Researcher: A tryptophan on one of the target's helices lies amid the binding site, with both the first and third helices of a 71-residue minibinder against it. The target is ribosomal-protein-S18p-alanine acetyltransferase.

Target sequence: MDEQADIDELHWWDLAEVADNDSAIFGPTAWTLSYYWAVRAQAGTVMFAARTPTSALAGWIVMSAAGGEADVMTIATTEEGRGQGIARRLLQAGVDWAAKTGAEAVHLEVDEHNEPALGLYRSFGFSEWGRRPDYYPGADAILMRFRP

Starting binder: MKKTKKERLLEDLLRKFLSFAKDNLPPETIARFQKRFRAAKTLAEKYDILGRAQFEAGRVYAKKERGKRRN

Folding the sequences together gives this model.
């Protein structure tokens, strides 16, 4: 039947699976397992994962917060998580966490050509506030902000 | 007889950690870890020892690398 993925905080032992999926999705720009360890070791970070009822990884988000501001460091969905609103649910979890830390805004950078992500962020309530020219290969970054 | 899912995961995590450690940590640090890991009596103890080692490895790696973002 229609069962939804569960969203819970990632543990250190989940990071190997996350890194393997990151490699499959992002290829040359993938975060390594070592980088995931480094981010997890930093103060003011949190990681959430979405898993299907069969425990398959459906997606994850990494957030950081410092100085009254928060950032979406990365967000991804797997093939198993496609078409189920997983990214929006992960983003909600991240924004909720940021609000609890006292963050006044949540920031992100997104490739100007990433139409699905732009659609998600705009519909969630993020607004463009700037651009960074040539930030990505062949593309500007759109700087977006959400105020909880 | 048969290894559990949790035992198989531990083996995979250990292999990945040792691959990192060979290139990034002093040999004496690796030796101390391996001694503690071999001496552990339970699976739970082995997970604890490895998790603490991964956390410290993360701190070492962070000193070498700036954070990066991808969205």
């Amino acid at each position: 039947m229609d069962e939804q993925a569960d969203i819970d905080e990632l543990h250190w032992w989940d990071l190997a699976e996350v890194a393997d999926n990151d490699s499959a999705i992002f290829g040359p720009t993938a975060w390594t397992l070592s980088y995931y360890w480094a981010v997890r070791a930093q103060a003011g970070t949190v990681m959430f994962a979405a898993r299907t009822p069969t425990s398959a990884l459906a997606g994850w988000i990494v957030m950081s917060a410092a100085g009254g501001e928060a950032d979406v460091m990365t967000i991804a969905t797997t093939e198993e998580g496609r078409g189920q609103g997983i990214a929006r649910r992960l983003l909600q979890a991240g924004v909720d966490w940021a609000a609890k830390t006292g963050a006044e805004a949540v920031h992100l950078e997104v490739d100007e050509h990433n139409e699905p992500a732009l659609g998600l962020y705009r519909s969630f309530g993020f607004s463009e506030w700037g651009r960074r020219p040539d930030y990505y290969p062949g593309a500007d970054a759109i700087l977006m902000r959400f105020r909880p | 007889m048969k290894k559990t899912k949790k035992e198989r995961l531990l083996e995979d995590l250990l292999r990945k950690f040792l691959s990192f450690a060979k290139d990034n940590l002093p040999p004496e640090t690796i030796a101390r870890f391996q001694k503690r890991f071999r001496a552990a009596k339970t699976l739970a103890e082995k997970y604890d020892i490895l998790g603490r080692a991964q956390f410290e490895a993360g701190r070492v790696y962070a000193k070498k690398e700036r954070g990066k973002r991808r969205n």

Modeller: That tryptophan is W37. The binder's helices also cover target W12 and W13, while its tail reaches the strand around target M73. All structures and outcomes here are computed predictions, with no binding measurements behind them. Each mutant is compared with the parent, the best design so far.

Researcher: What does D12I do in the binder's first helix?

Modeller: It gives a large predicted loss. The aspartate only grazes target A16, yet with isoleucine the binder cannot be placed with confidence. So slight a contact does not explain the result, and D12 stays.

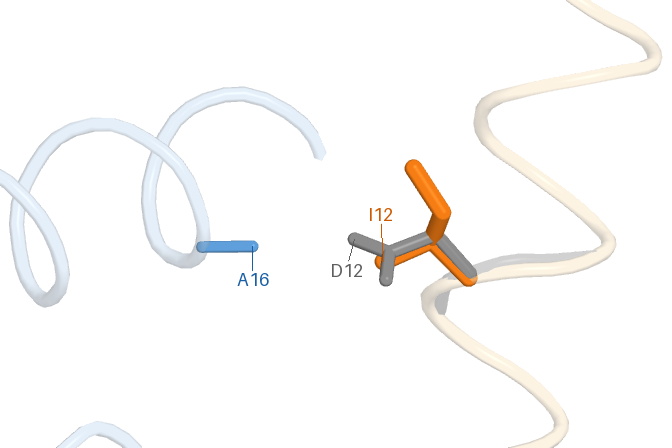
D12I laid onto the parent's pose near target A16, with the old side chain gray, the new one orange and the target blue. Here and below, any dashes link polar atoms that lie close in one sampled model; some don't hold up in repeat predictions, and the text doesn't count them.

Researcher: And R66P, in the loop after the third helix?

Modeller: The predicted gain is large, and this mutant becomes the parent. Arginine and proline both merely brush target Y35, but binder N71 gains a hydrogen bond to target Y121. Proline restricts the backbone, so it may help hold the tail in a suitable position.

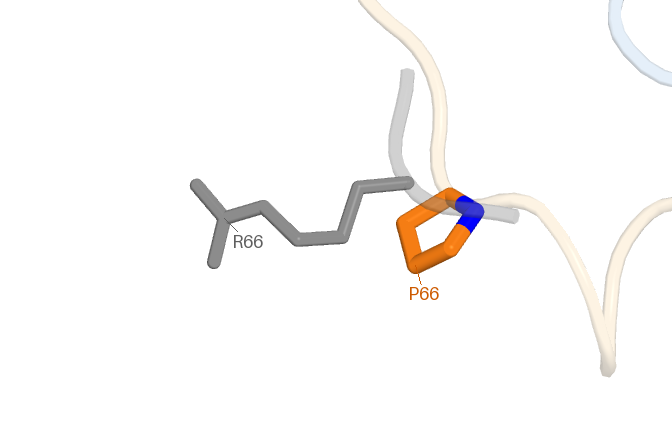
R66P, with no target residue near enough to be drawn.

Researcher: What about G58Y in the third helix?

Modeller: It is predicted to impair binding severely. The glycine sits lightly against target W37, A38 and A41, and the tyrosine mutant has no reliable pose. There is probably no room for a ring where the helices approach so closely.

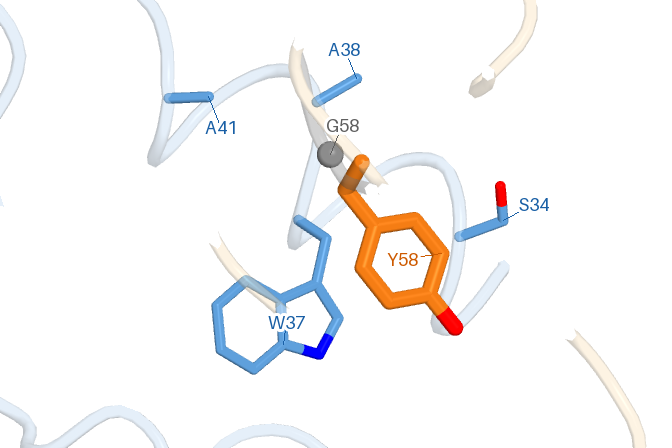
G58Y among target S34, W37, A38 and A41.

Researcher: How does K16F fare in the first helix?

Modeller: The predicted effect is negative. Phenylalanine lies against target A16 and L33, just as lysine does in the parent, so the contacts offer no clear cause. A more hydrophobic side chain is not automatically better beside hydrophobic neighbours.

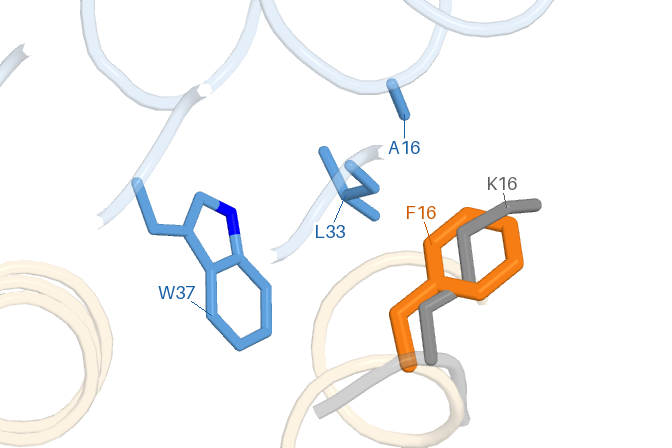
K16F beside target A16, L33 and W37.

Researcher: What happens with R69H in the tail?

Modeller: Predicted binding is about the same, and the parent keeps arginine. Both residues rest on target D71 and M73. Histidine gives up the salt bridge to target D71 and makes a hydrogen bond to target E109, so one polar interaction may compensate for the other.

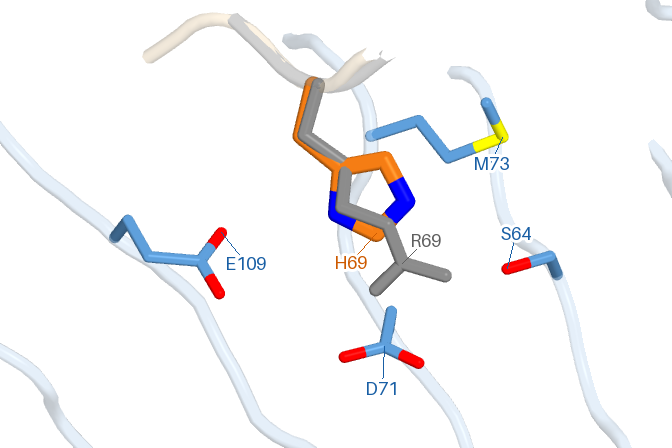
R69H with target S64, D71, M73 and E109.

Researcher: And Q54M in the third helix?

Modeller: This mutant is expected to be a much weaker binder. Glutamine lies against target W12 and W37 and hydrogen-bonds to the latter. Methionine lacks the polar amide, but the mutant's placement is too uncertain to say what it does instead.

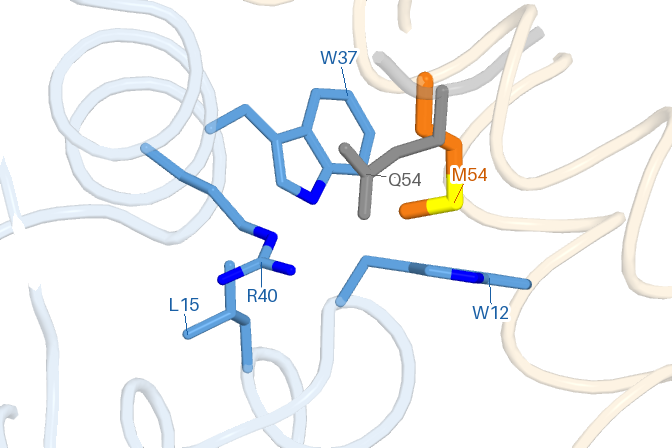
Q54M with target W12, L15, W37 and R40.

Researcher: What does the neighbouring change, F55M, do?

Modeller: It brings a large predicted loss. Either side chain touches target A41, and binder R70 even adds a contact with target T29. The flat, rigid ring may cover this surface better than flexible methionine, though the contacts alone do not show why.

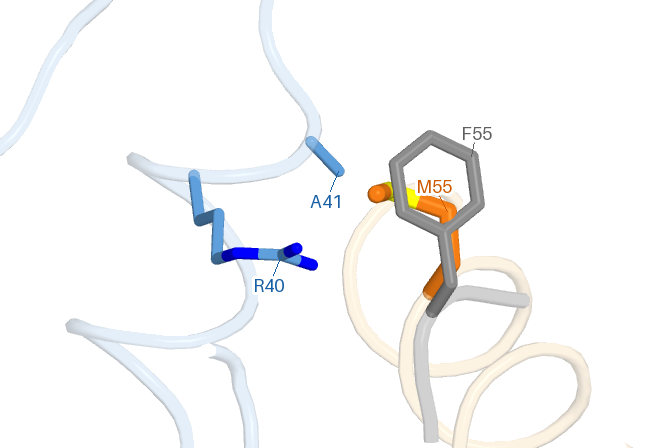
F55M next to target R40 and A41.

Researcher: How about R70L, near the tip of the tail?

Modeller: It is predicted to impair binding. Arginine forms a salt bridge with target D22, lies against F26 and W31, and hydrogen-bonds to T74 and the backbone of T29. Its own backbone bonds to target M73 and T74. Leucine, with no charge or side-chain donors, retains only a glancing contact with target W31. Binder R69 also loses target D71, and binder F17 loses target W37, suggesting that the disturbance spreads.

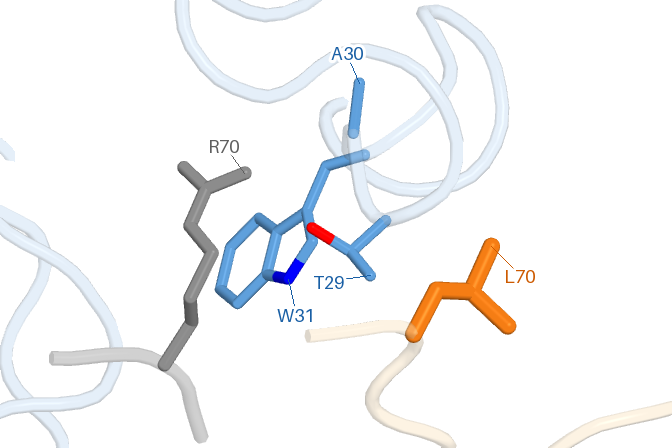
R70L near target T29, A30 and W31, with the parent laid onto the new pose.

Researcher: Back in the third helix, what about G58A?

Modeller: The predicted effect is strongly negative. Alanine presses on target W37, where glycine only skims W37, A38 and A41. Taken with the tyrosine mutant, this suggests that even a methyl group upsets the close fit between the helices.

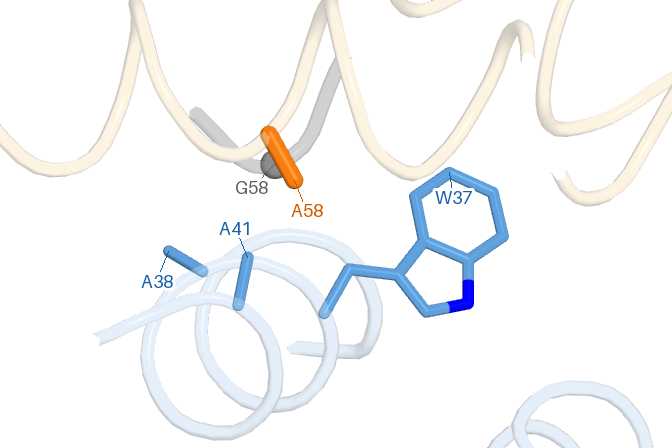
G58A facing target W37, A38 and A41.

Researcher: And Y61I, a turn further along?

Modeller: That is a predicted gain, and it joins R66P in the parent. Tyrosine contacts target S34, Y35 and A38, while isoleucine keeps S34 and A38. A compact aliphatic side chain may fit this helix face more comfortably, despite touching less of it.

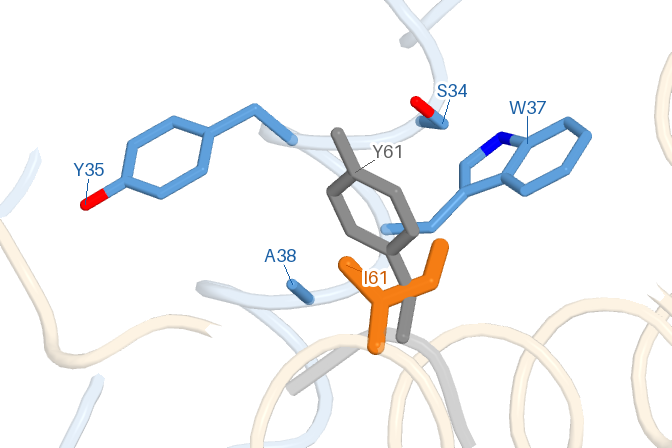
Y61I alongside target S34, Y35, W37 and A38.

Researcher: What does Q54M do in this parent?

Modeller: Again the predicted loss is large. This time methionine can be placed, resting against target W12 and W37 without glutamine's hydrogen bond to W37. The missing bond or methionine's shape could be responsible, and this mutant cannot separate them.

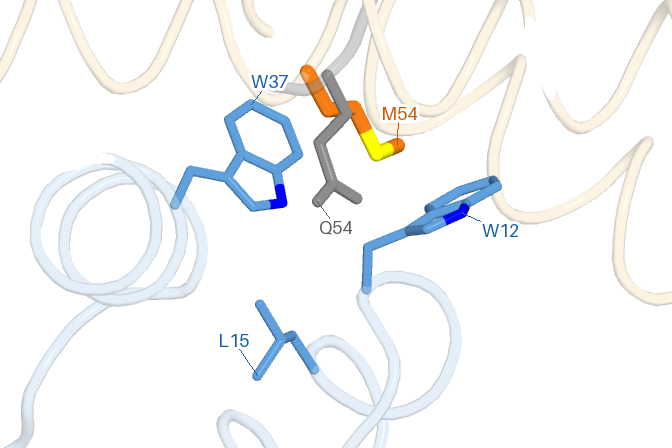
Q54M with target W12, L15 and W37.

Researcher: What about R70W in the tail?

Modeller: A much weaker binder is expected. Arginine's network around target D22, W31 and T74 disappears, and tryptophan instead lies on target Y35 and A38, with a backbone hydrogen bond to Y35. Binder A62, K68 and R69 lose their packing against target A38, Y35 and D71, respectively. As with leucine, a hydrophobic residue seems unable to anchor the tail in its polar site.

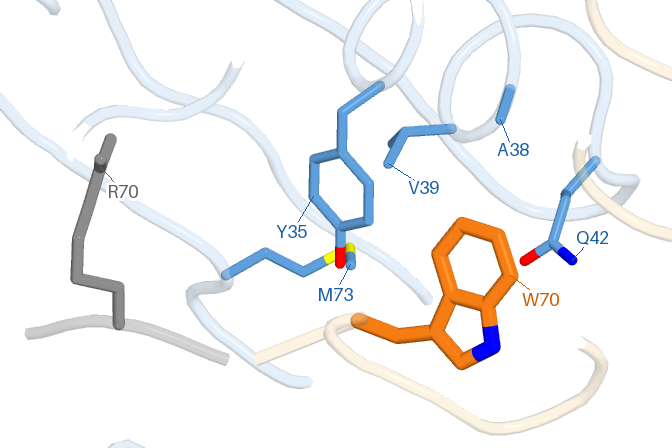
R70W near target Y35, A38, V39, Q42 and M73, with the parent laid onto the new pose.

Researcher: How does L13Y fare in the first helix?

Modeller: It is predicted to impair binding greatly. Leucine sits against target W12 and W13. Tyrosine keeps both, reaches target A16 and hydrogen-bonds to the W13 backbone, while distant binder N71 loses its backbone hydrogen bond to target Y136. The larger ring may shift the binder's seating, but the local contacts do not account for the loss.

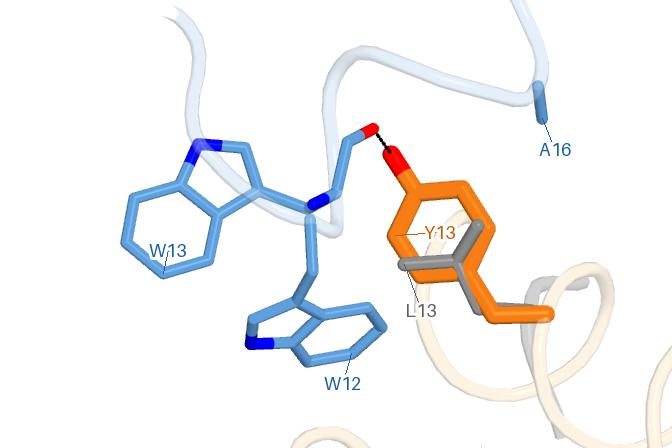
L13Y against target W12, W13 and A16.

Researcher: And P66L in the loop?

Modeller: The predicted effect is negative, so proline stays. Leucine grazes target Q42 instead of Y35. Further along, binder K68 stops packing against target Y35, and binder R69 loses its packing with target D71 and its salt bridge to target E109. That fits the idea that proline works by positioning the residues after it.

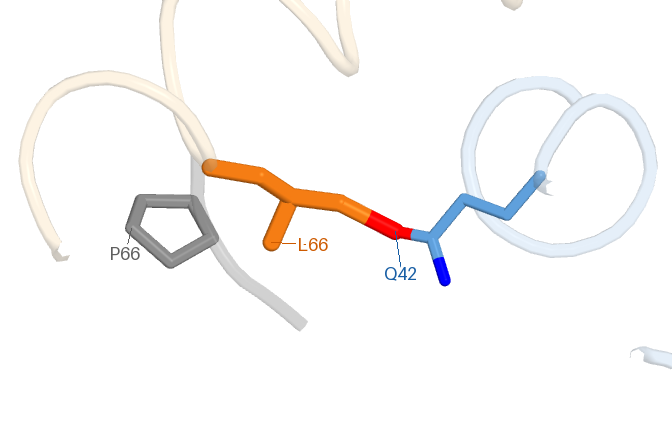
P66L near target Q42.

Researcher: What does F20I do in the first helix?

Modeller: It is predicted to improve binding and is carried forward. Isoleucine keeps phenylalanine's contacts with target S34 and W37 and adds L33. Binder Q54 moves its hydrogen bond from target W37 to the backbone of target W12, and binder I61 loses target S34. The smaller, branched side chain may let the helices settle more favorably around W37.

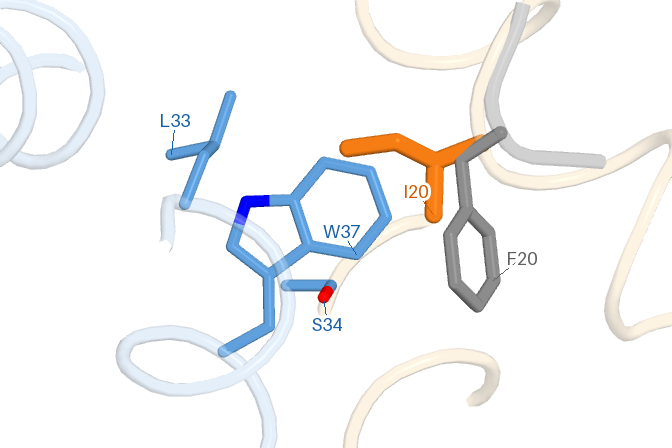
F20I beside target L33, S34 and W37.

Researcher: And Q54I in the third helix?

Modeller: The predicted effect is neutral, so glutamine remains. Isoleucine keeps the packing against target W12 and W37 without the hydrogen bond to the W12 backbone. Binder K16 gains target A16, while binder A57 loses target W37 and binder N71 loses its bond to target Y136. A hydrogen bond at position 54 thus seems dispensable in this parent. Shape may explain why methionine fares differently, although both methionine mutants also lack F20I.

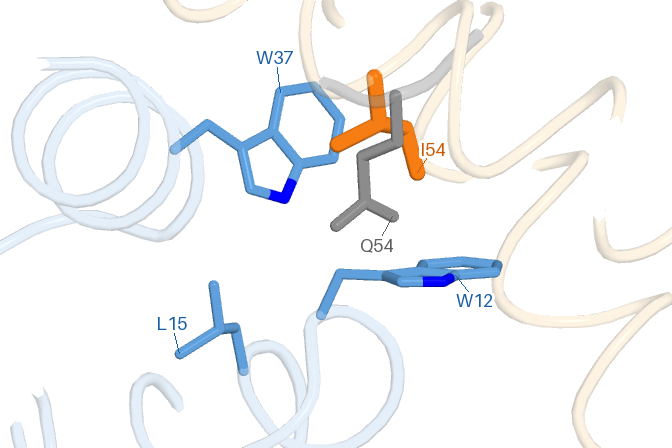
Q54I with target W12, L15 and W37.

Researcher: Which design comes out best overall?

Modeller: The one carrying R66P+Y61I+F20I. It is expected to be a much stronger binder than the start, and its interface is modelled with confidence.

Final binder: MKKTKKERLLEDLLRKFLSIAKDNLPPETIARFQKRFRAAKTLAEKYDILGRAQFEAGRVIAKKEPGKRRN

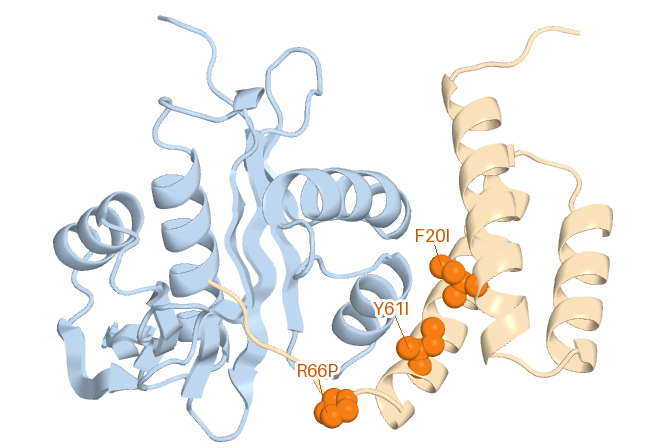
The whole final complex, with the target pale blue, the binder pale orange and the side chains of R66P+Y61I+F20I as orange spheres.

Researcher: So what does this target want from a binder?

Modeller: The predictions favor closely fitted helices and an anchored, positively charged tail. Binder L9, L13, Y47 and L50 provide hydrophobic cover for the target's W12 and W13 patch, while binder F17, I20 and A57 surround target W37. Binder position 54 spans W12 and W37, taking glutamine or, in the final parent, isoleucine. Along the target helix from L33 to A41, the binder does best with isoleucine at 20 and 61, phenylalanine at 55 and glycine at 58.

In the tail, the predictions favor proline at 66, probably for its backbone shape, and arginine at 70, which combines charge pairing with target D22, aromatic packing and hydrogen bonds. Position 69 accepts arginine or histidine beside the acidic target residues D71 and E109.

They disfavor adding a side chain at 58, hydrophobic replacements for binder D12, K16 or R70, methionine at 54 or 55, and tyrosine at 13. Extra contacts alone are a poor guide, since tyrosine at 13 touches more of the target with a predicted loss, while isoleucine at 61 touches less with a predicted gain.